A glutamate on a helix, hydrogen-bonded to the backbone of an antibody loop, marked this site on a dinoflagellate (Dinophyceae) sulfhydryl oxidase. The binder was an antibody Fv, with heavy (HC) and light (LC) chains each numbered sequentially; residues without a chain label belong to the target. All structures and binding effects were computed, and none was tested experimentally.

Target, possibly a single domain: MASLAETNETKDICGAQWLLLWSTAAYAPENPSKDDKVALDIFFNKFQDLCRHGPYAQGYSNALRDHGPAPTSSRRELMLWLCMAENRCRTTAGLATIRCRYSDLMSRWRYADGYL

Starting design: VH: DVQLQESGPSLVKPSQTLSLTCSVTGDKEFFLTWSWIRKFPGNRLEYMGYVYMGGNREYNPSLKSRISITRDTSKNQYYLDLNSVTTEDTATYYCANGALKYWGQGTLVTVSA VL: DIVLTQSPATLSVTPGNSVSLSCRASQSVFNISHWYQQKSHESPRLLIKFAAELESGIPSRFSGSGSGTDFTLSINSVETEDFGMYFCQQNRFEQYTFGGGTKLEIK

Structure prediction before any mutation:
Amino acid sequence: MASLAETNETKDICGAQWLLLWSTAAYAPENPSKDDKVALDIFFNKFQDLCRHGPYAQGYSNALRDHGPAPTSSRRELMLWLCMAENRCRTTAGLATIRCRYSDLMSRWRYADGYL
Amino acid sequence: DVQLQESGPSLVKPSQTLSLTCSVTGDKEFFLTWSWIRKFPGNRLEYMGYVYMGGNREYNPSLKSRISITRDTSKNQYYLDLNSVTTEDTATYYCANGALKYWGQGTLVTVSA
Amino acid sequence: DIVLTQSPATLSVTPGNSVSLSCRASQSVFNISHWYQQKSHESPRLLIKFAAELESGIPSRFSGSGSGTDFTLSINSVETEDFGMYFCQQNRFEQYTFGGGTKLEIK
């Protein structure tokens, strides 16, 4: 099941934004510094102000309401939170949910160290 | 629907460890963070800490040396241990989800000799 | 640490009148501020999330406003079941704090 970032629709603005969300989370430091936490907090917890249309926006808002703010203290917790946020969006759009396992998410969204 | 219930002793002596359990039912659609909050006499609320979906814990700095929040996901139970209690730890203790949307009914714990 | 200061500490009102409760943060929390009601012998009840979003099942006489450091809970035409404690809460940077509370009581 393709994630929202993998729809291949160039006109799908929220799909493009989800690619950025996933890439940013997957390349966050494992244990973010104080400055990293400020940046991650602003980015992930203000994202709903940037994507205001369609079921993707509503699902992200619902994740903030039901799960709380996106974690900024651990890449693992951030990735798991984002997976649950995507599933809220997928449910709203009538799509099947994806499995939220950290190892699977990391394999999908982060290249092995040294690849790039 | 999510339901939370606190359990544990209502009376604890000073210097002992306060141990409480939060039992969670109905949470099959979400893996939520789980939090502990307490209300002192005089109606002041204090957030104590939480455990994340992935197992990491975050604590109120004022309690950091005395608090432990743990979980048993197979039992859907979340635990609070507060060491070296004093009479100032007398409060009603609540568990709640990380968004603080679902709350237990609360359990009064009195710390006295 | 982010400190939330609520005012007034106590607010006496005759049912039918409208009131506003204030919460001020020591530093910006954007709109990551929430309002709770707690009646005697009950658990806190979420009223307003993200400064202005009304929680499902909460009467429309409740509303919230503000951003950054200054937040307001308004109750239009207070009803007898509205009396009790009101708390603001913030969780920016995963550091959850509560305000000291405002007691809403009958005049």
């Amino acid at each position: 099941m393709a994630s929202l970032a993998e729809t291949n629709e160039t006109k799908d603005i929220c799909g493009a934004q989800w690619l950025l969300l996933w890439s940013t989370a997957a390349y966050a430091p494992e244990n973010p510094s104080k400055d990293d936490k400020v940046a991650l907090d602003i980015f992930f917890n203000k994202f709903q102000d940037l994507c205001r249309h369609g079921p993707y926006a509503q699902g992200y808002s619902n994740a903030l309401r039901d799960h709380g703010p996106a974690p900024t203290s651990s890449r693992r917790e951030l990735m798991l939170w984002l997976c649950m946020a995507e599933n809220r969006c997928r449910t709203t759009a009538g799509l099947a949910t994806i499995r939220c396992r950290y190892s699977d998410l990391m394999s999908r969204w982060r290249y092995a160290d040294g690849y790039l | 629907d999510v339901q939370l219930q606190e359990s544990g002793p209502s009376l604890v002596k000073p210097s002992q460890t306060l141990s409480l359990t939060c039992s969670v039912t109905g949470d099959k659609e979400f893996f939520l963070t789980w939090s502990w909050i307490r209300k002192f006499p005089g109606n002041r609320l204090e957030y104590m800490g939480y455990v994340y979906m992935g197992g990491n814990r975050e604590y109120n700095p004022s309690l950091k040396s005395r608090i432990s929040i743990t979980r048993d996901t197979s039992k859907n139970q979340y635990y609070l241990d507060l060491n070296s209690v004093t009479t100032e730890d007398t409060a009603t203790y609540y568990c709640a989800n990380g968004a603080l949307k679902y709350w237990g009914q609360g359990t009064l714990v009195t710390v006295s000799a | 640490d982010i400190v939330l200061t609520q005012s007034p500490a106590t607010l006496s009102v005759t049912p039918g009148n409208s009131v506003s409760l204030s919460c001020r943060a020591s530093q910006s929390v954007f709109n990551i501020s929430h309002w709770y009601q707690q009646k005697s012998h009950e658990s806190p009840r979420l009223l307003i999330k993200f400064a202005a979003e009304l929680e499902s099942g909460i009467p429309s006489r409740f509303s919230g406003s503000g951003s950054g450091t200054d937040f307001t809970l308004s109750i239009n035409s207070v009803e007898t079941e509205d009396f009790g404690m009101y708390f603001c809460q913030q969780n920016r940077f995963e550091q959850y704090t509560f305000g000291g509370g405002t007691k809403l009581e009958i005049k």

## Trial 1: HC L32W

HC L32W was predicted to be beneficial and entered the working design. In CDR-H1, the leucine had made no steady target contact, whereas tryptophan packed against His67 and Met84. Its broad ring probably bridged a gap between these helical residues.

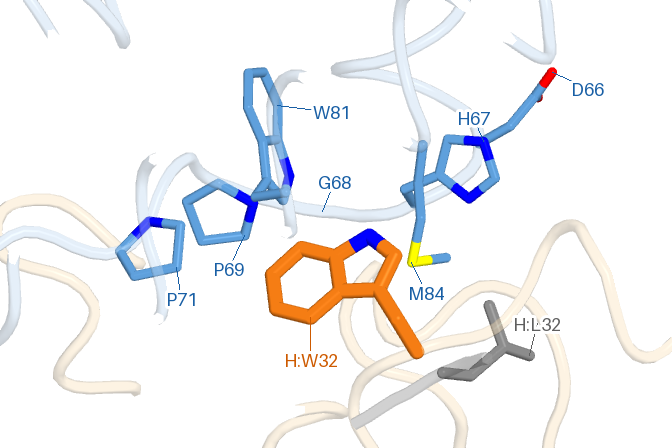
HC L32W near His67, Trp81 and Met84, with the old side chain gray, the new one orange and target residues blue. Dashes in these pictures mark polar contacts in a single prediction; the text counts only contacts that most of the models share.

## Trial 2: HC E29Y

HC E29Y made the modelled interaction much weaker and was dropped. The CDR-H1 glutamate had only grazed His67 and Met84, yet the tyrosine variant had no reliable pose. Such sparse contacts did not explain the loss.

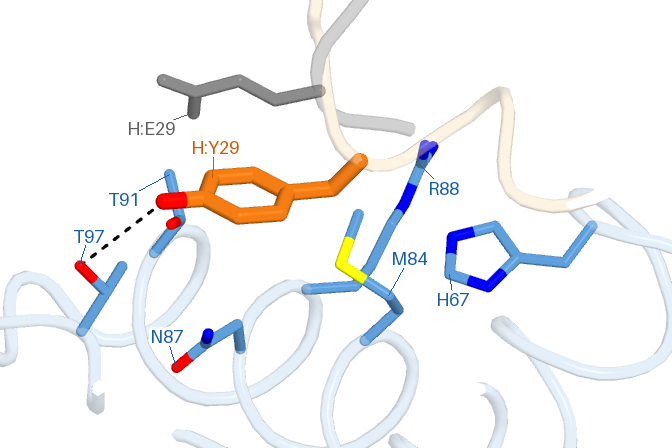
HC E29Y near His67, Met84 and Arg88.

## Trial 3: HC G55S

HC G55S was rejected as strongly deleterious in the prediction. The CDR-H2 glycine had hydrogen-bonded to Glu77 through its backbone; with serine, the complex could not be placed confidently. That bond may depend on a loop conformation that glycine adopts most easily.

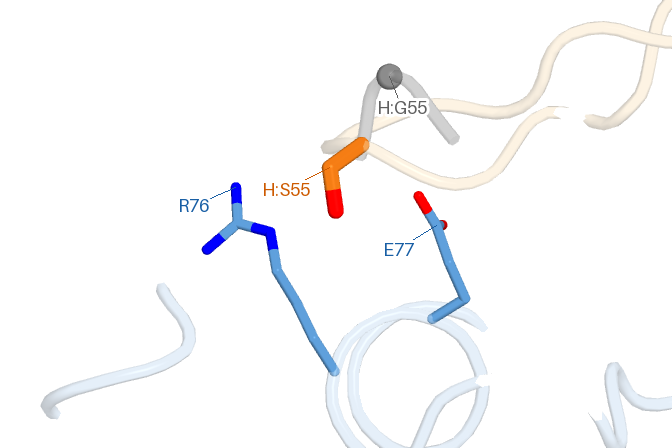
HC G55S, overlaid on the earlier pose, near Arg76 and Glu77.

## Trial 4: HC-distal LC E53S

With LC E53S, the modelled interaction got weaker, and glutamate stayed. It had formed a salt bridge from CDR-L2 to Arg65, while the short, uncharged serine made no lasting contact. Losing that charge pair was the likely cost.

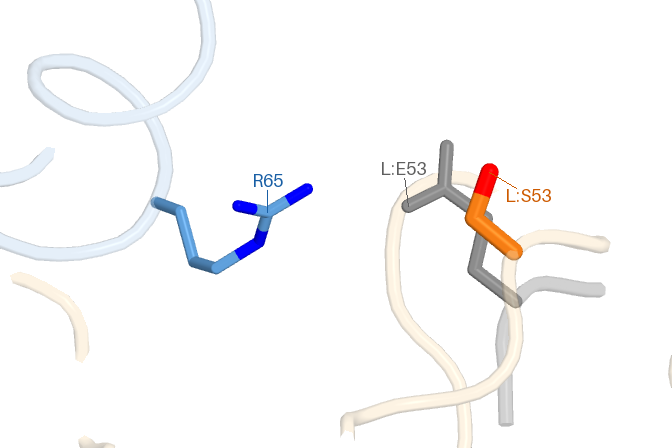
LC E53S beside Arg65.

## Trial 5: LC Y96W

LC Y96W was predicted to be highly deleterious and was discarded. The CDR-L3 tyrosine had rested against Pro69 in a target loop, but tryptophan left the pose uncertain. A rigid double ring may have been too wide here.

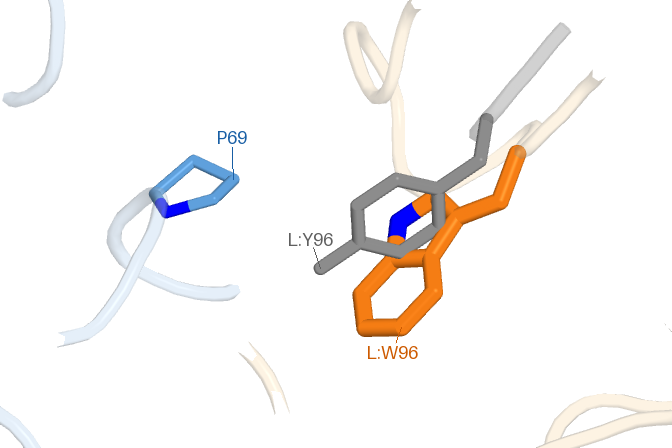
LC Y96W beside Pro69.

## Trial 6: HC N56W

Predicted binding fell sharply with HC N56W, so the working design stood. The CDR-H2 asparagine had packed against Glu77 and hydrogen-bonded to it through the backbone. Tryptophan gave no dependable pose, perhaps because its bulk disturbed this close approach.

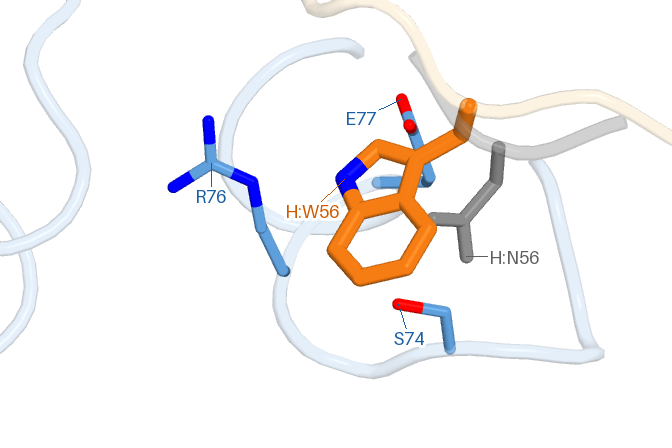
HC N56W, overlaid on the earlier pose, near Ser74, Arg76 and Glu77.

## Trial 7: LC F93V

LC F93V greatly weakened the modelled interaction and was set aside. The CDR-L3 phenylalanine had lain against Val38 and Asp41 on a helix; with valine, no convincing pose emerged. Though still hydrophobic, valine branches close to the backbone and may have lacked the reach.

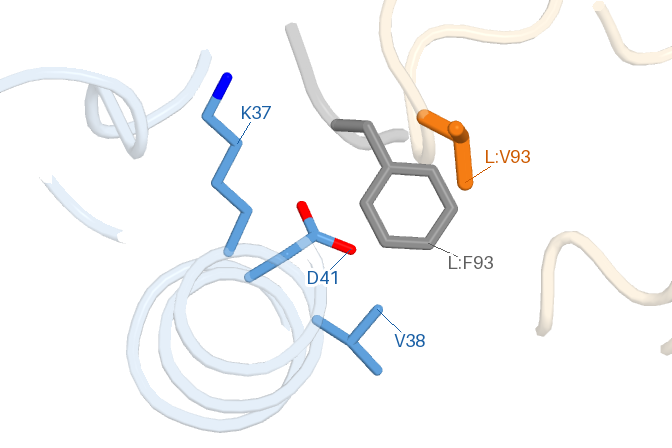
LC F93V, overlaid on the earlier pose, near Lys37, Val38 and Asp41.

## Trial 8: HC Y52H

HC Y52H was predicted to be very deleterious and was not kept. The CDR-H2 tyrosine had packed on Pro71 and Glu77, while the histidine variant could not be positioned reliably. Its polar ring may have fitted poorly, though the contacts did not establish why.

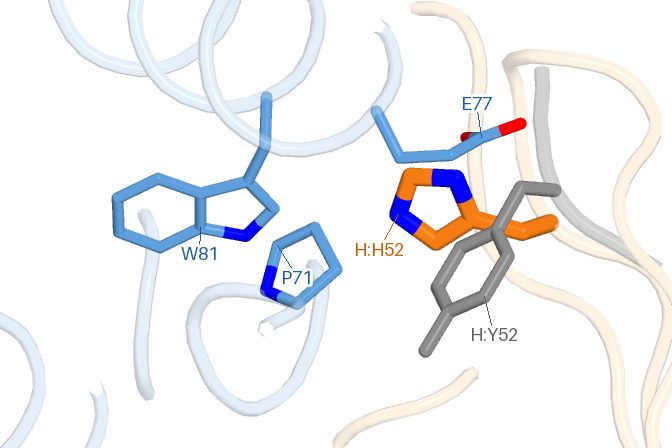
HC Y52H near Pro71, Glu77 and Trp81.

## Trial 9: HC E29D, HC F30G, LC E94V

Together, HC E29D, HC F30G and LC E94V made the modelled interaction far weaker and were rejected. HC Glu29 had been peripheral, but HC Phe30 had packed on His67 and Arg88, with a backbone hydrogen bond to His67. LC Glu94, in CDR-L3, had touched Pro71 and hydrogen-bonded to Thr72. The variant had no trustworthy pose; losing either the ring or the carboxylate could have contributed.

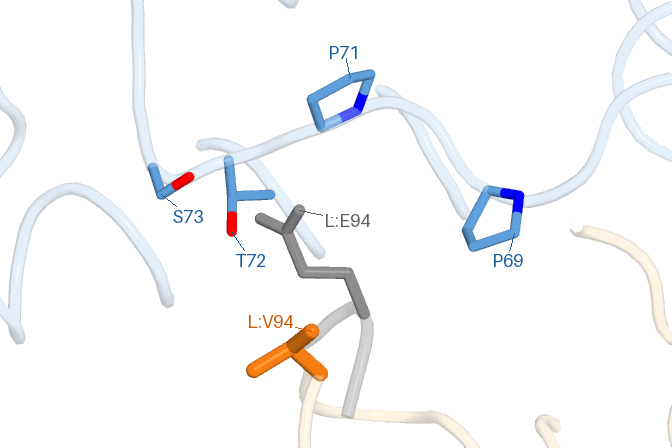
LC E94V, overlaid on the earlier pose, near Pro71 and Thr72.

## Trial 10: HC F30T, LC F30S, LC E94S

The combination of HC F30T, LC F30S and LC E94S was predicted to be severely deleterious and was dropped. Small polar groups replaced the HC ring against His67 and Arg88, the CDR-L1 ring against Ile42 and Lys46, and the glutamate bonded to Thr72. The pose became uncertain, and no single edit could be blamed.

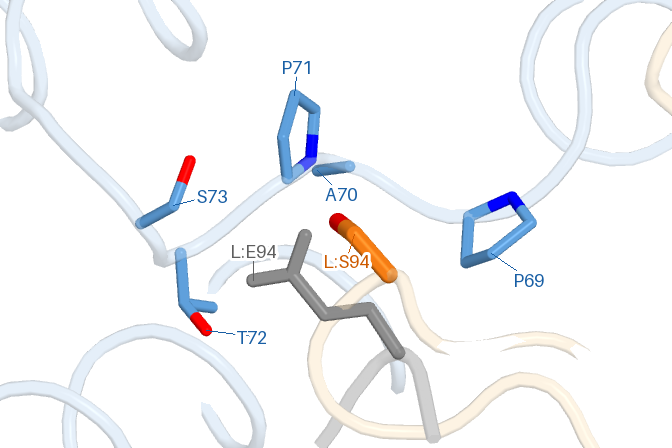
LC E94S near Pro69, Pro71 and Thr72.

## Trial 11: HC N56Y

HC N56Y left the modelled interaction much weaker and was discarded. As with tryptophan, asparagine's contacts with Glu77 gave way to an unreliable pose, suggesting little room for an aromatic ring.

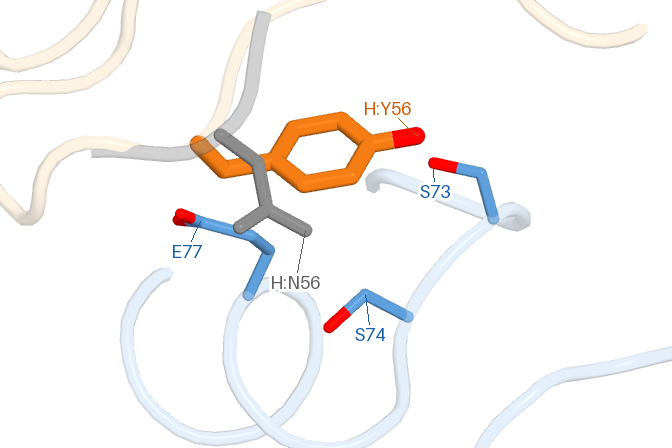
HC N56Y, overlaid on the earlier pose, near Ser73, Ser74 and Glu77.

## Trial 12: LC F93L

LC F93L strengthened the modelled interaction and joined the working design. Leucine packed on Val38 and Asp41 just as phenylalanine had, so the contacts alone did not explain the gain. It may have kept the reach that valine lacked while fitting more easily than a ring.

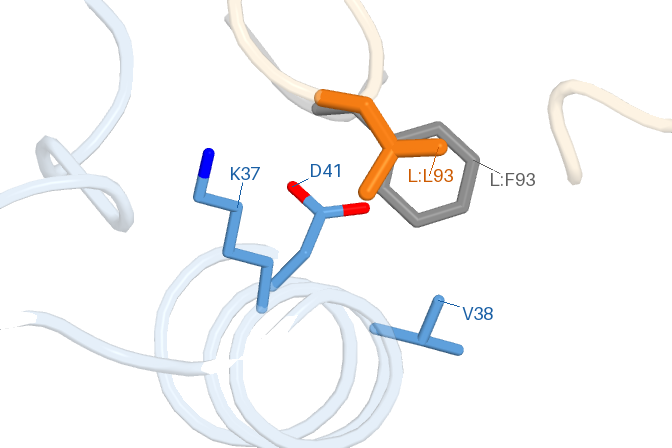
LC F93L near Lys37, Val38 and Asp41.

## Trial 13: HC M53L, HC N56S, LC I32R

HC M53L, HC N56S and LC I32R were jointly predicted to be beneficial, and all were carried forward. In CDR-H2, leucine preserved methionine's packing on Leu80 and Met84, while serine kept asparagine's contacts with Glu77 and added a hydrogen bond. In CDR-L1, isoleucine had merely brushed Asn45; arginine packed against it and formed a salt bridge with Asp41. The new polar contacts plausibly outweighed a lost hydrogen bond from LC Asn31 to Lys46, but no edit was isolated.

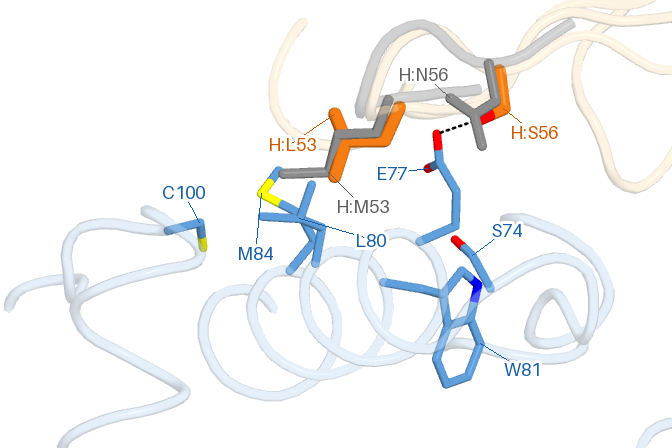
HC M53L and HC N56S near Glu77, Leu80 and Met84.

## Trial 14: HC Y52G, HC G54A, LC E94D

With HC Y52G, HC G54A and LC E94D, the modelled interaction got stronger, and the set was adopted. Glycine gave up tyrosine's packing on Pro71, Ser73 and Glu77, only grazing the last. Alanine packed on Arg76 and Glu77, keeping the backbone hydrogen bond to Glu77 but losing that to Arg76. Aspartate retained glutamate's contacts with Pro71 and Thr72.

Credit could not be divided. The tyrosine was dispensable in this setting, so the earlier histidine result may have reflected a poor fit more than lost packing.

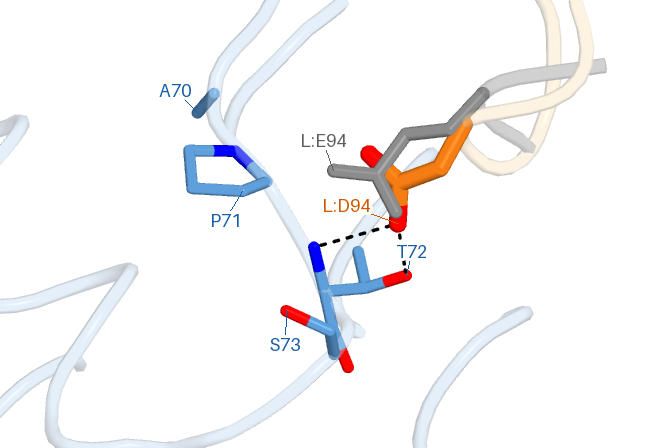
LC E94D near Pro71, Thr72 and Ser73.

## Trial 15: HC F30M, LC F30Y, LC Y96R

HC F30M, LC F30Y and LC Y96R were predicted to be neutral overall, leaving the working design unchanged. Methionine lost phenylalanine's contact with His67, tyrosine maintained packing on Ile42 and Lys46, and arginine still lay against Pro69. Elsewhere, LC Asp94 gained packing on Thr72, and LC Arg92 lost its salt bridge with Asp41. Gains and losses may have cancelled.

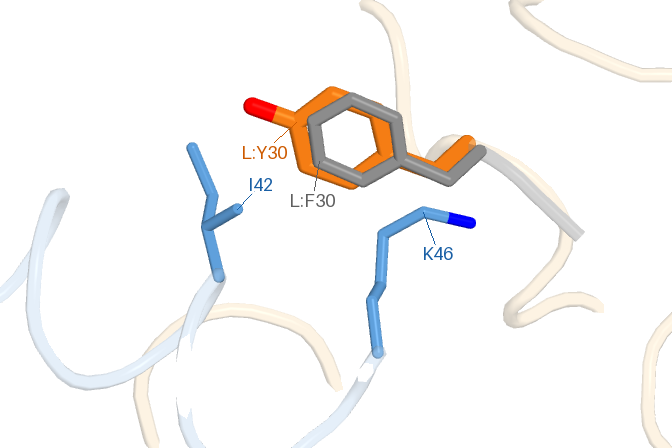
LC F30Y beside Ile42 and Lys46.

## Trial 16: HC W32Y, LC R32A, LC N91Q

HC W32Y, LC R32A and LC N91Q weakened the modelled interaction and were not retained. Tyrosine kept tryptophan's contacts with Trp81 and Met84 but lost His67 and Ala85. Alanine gave up arginine's hold on Asp41 and Asn45, while glutamine in CDR-L3 still touched Pro69.

HC Phe30 and HC Ala99 also lost packing on His67, and HC Leu53 on Trp81. New contacts from HC Phe30 to Asp66 and LC Asn31 to Lys46 apparently did not compensate. The smaller ring and missing salt bridge were both plausible causes.

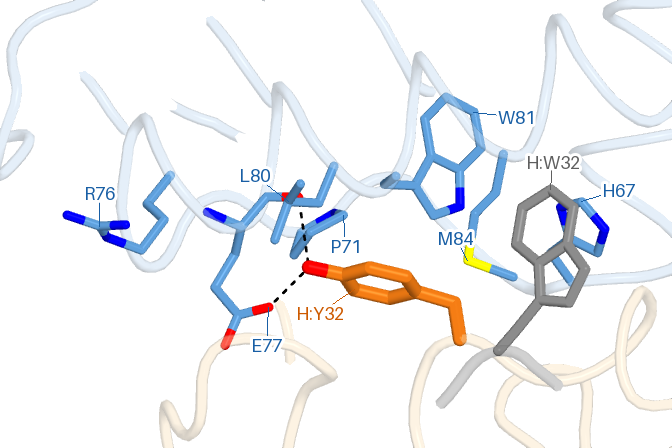
HC W32Y near His67, Trp81 and Met84.

## What the predictions favored

The best design came from trial 14 and carried HC L32W, Y52G, M53L, G54A and N56S, with LC I32R, F93L and E94D. It had a confidently modelled interface and far stronger predicted binding than the start.

Final design: VH: DVQLQESGPSLVKPSQTLSLTCSVTGDKEFFWTWSWIRKFPGNRLEYMGYVGLAGSREYNPSLKSRISITRDTSKNQYYLDLNSVTTEDTATYYCANGALKYWGQGTLVTVSA VL: DIVLTQSPATLSVTPGNSVSLSCRASQSVFNRSHWYQQKSHESPRLLIKFAAELESGIPSRFSGSGSGTDFTLSINSVETEDFGMYFCQQNRLDQYTFGGGTKLEIK

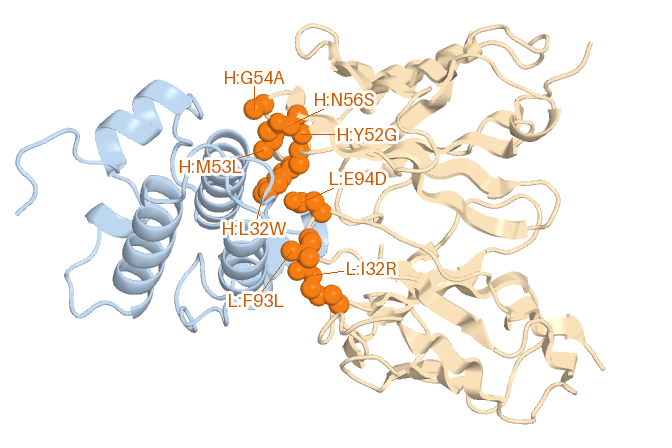
The final complex, with the target pale blue, the binder pale orange and side chains differing from the start as orange spheres.

The predictions favored hydrophobic packing on the helices: tryptophan at HC 32 against His67, Trp81, Met84 and Ala85, and leucine at LC 93 against Lys37, Val38 and Asp41. Only these two gains were isolated. HC Leu53 covered Leu80, Trp81 and Met84, and an aromatic ring at LC 30 suited Ile42 and Lys46.

Around Glu77, the models favored a compact CDR-H2 bonding through its backbone, with glycine at HC 55 and small residues at HC 54 and 56. They also favored complementary charges, most clearly LC Glu53 against Arg65. The final design further paired LC Arg32 and LC Arg92 with Asp41 and HC Lys101 with Asp66, while LC Asp94 hydrogen-bonded to Thr72.

The single edits predicted to be worth avoiding were aromatics at HC 56, serine at HC 55 or LC 53, histidine at HC 52, tyrosine at HC 29, valine at LC 93 and tryptophan at LC 96.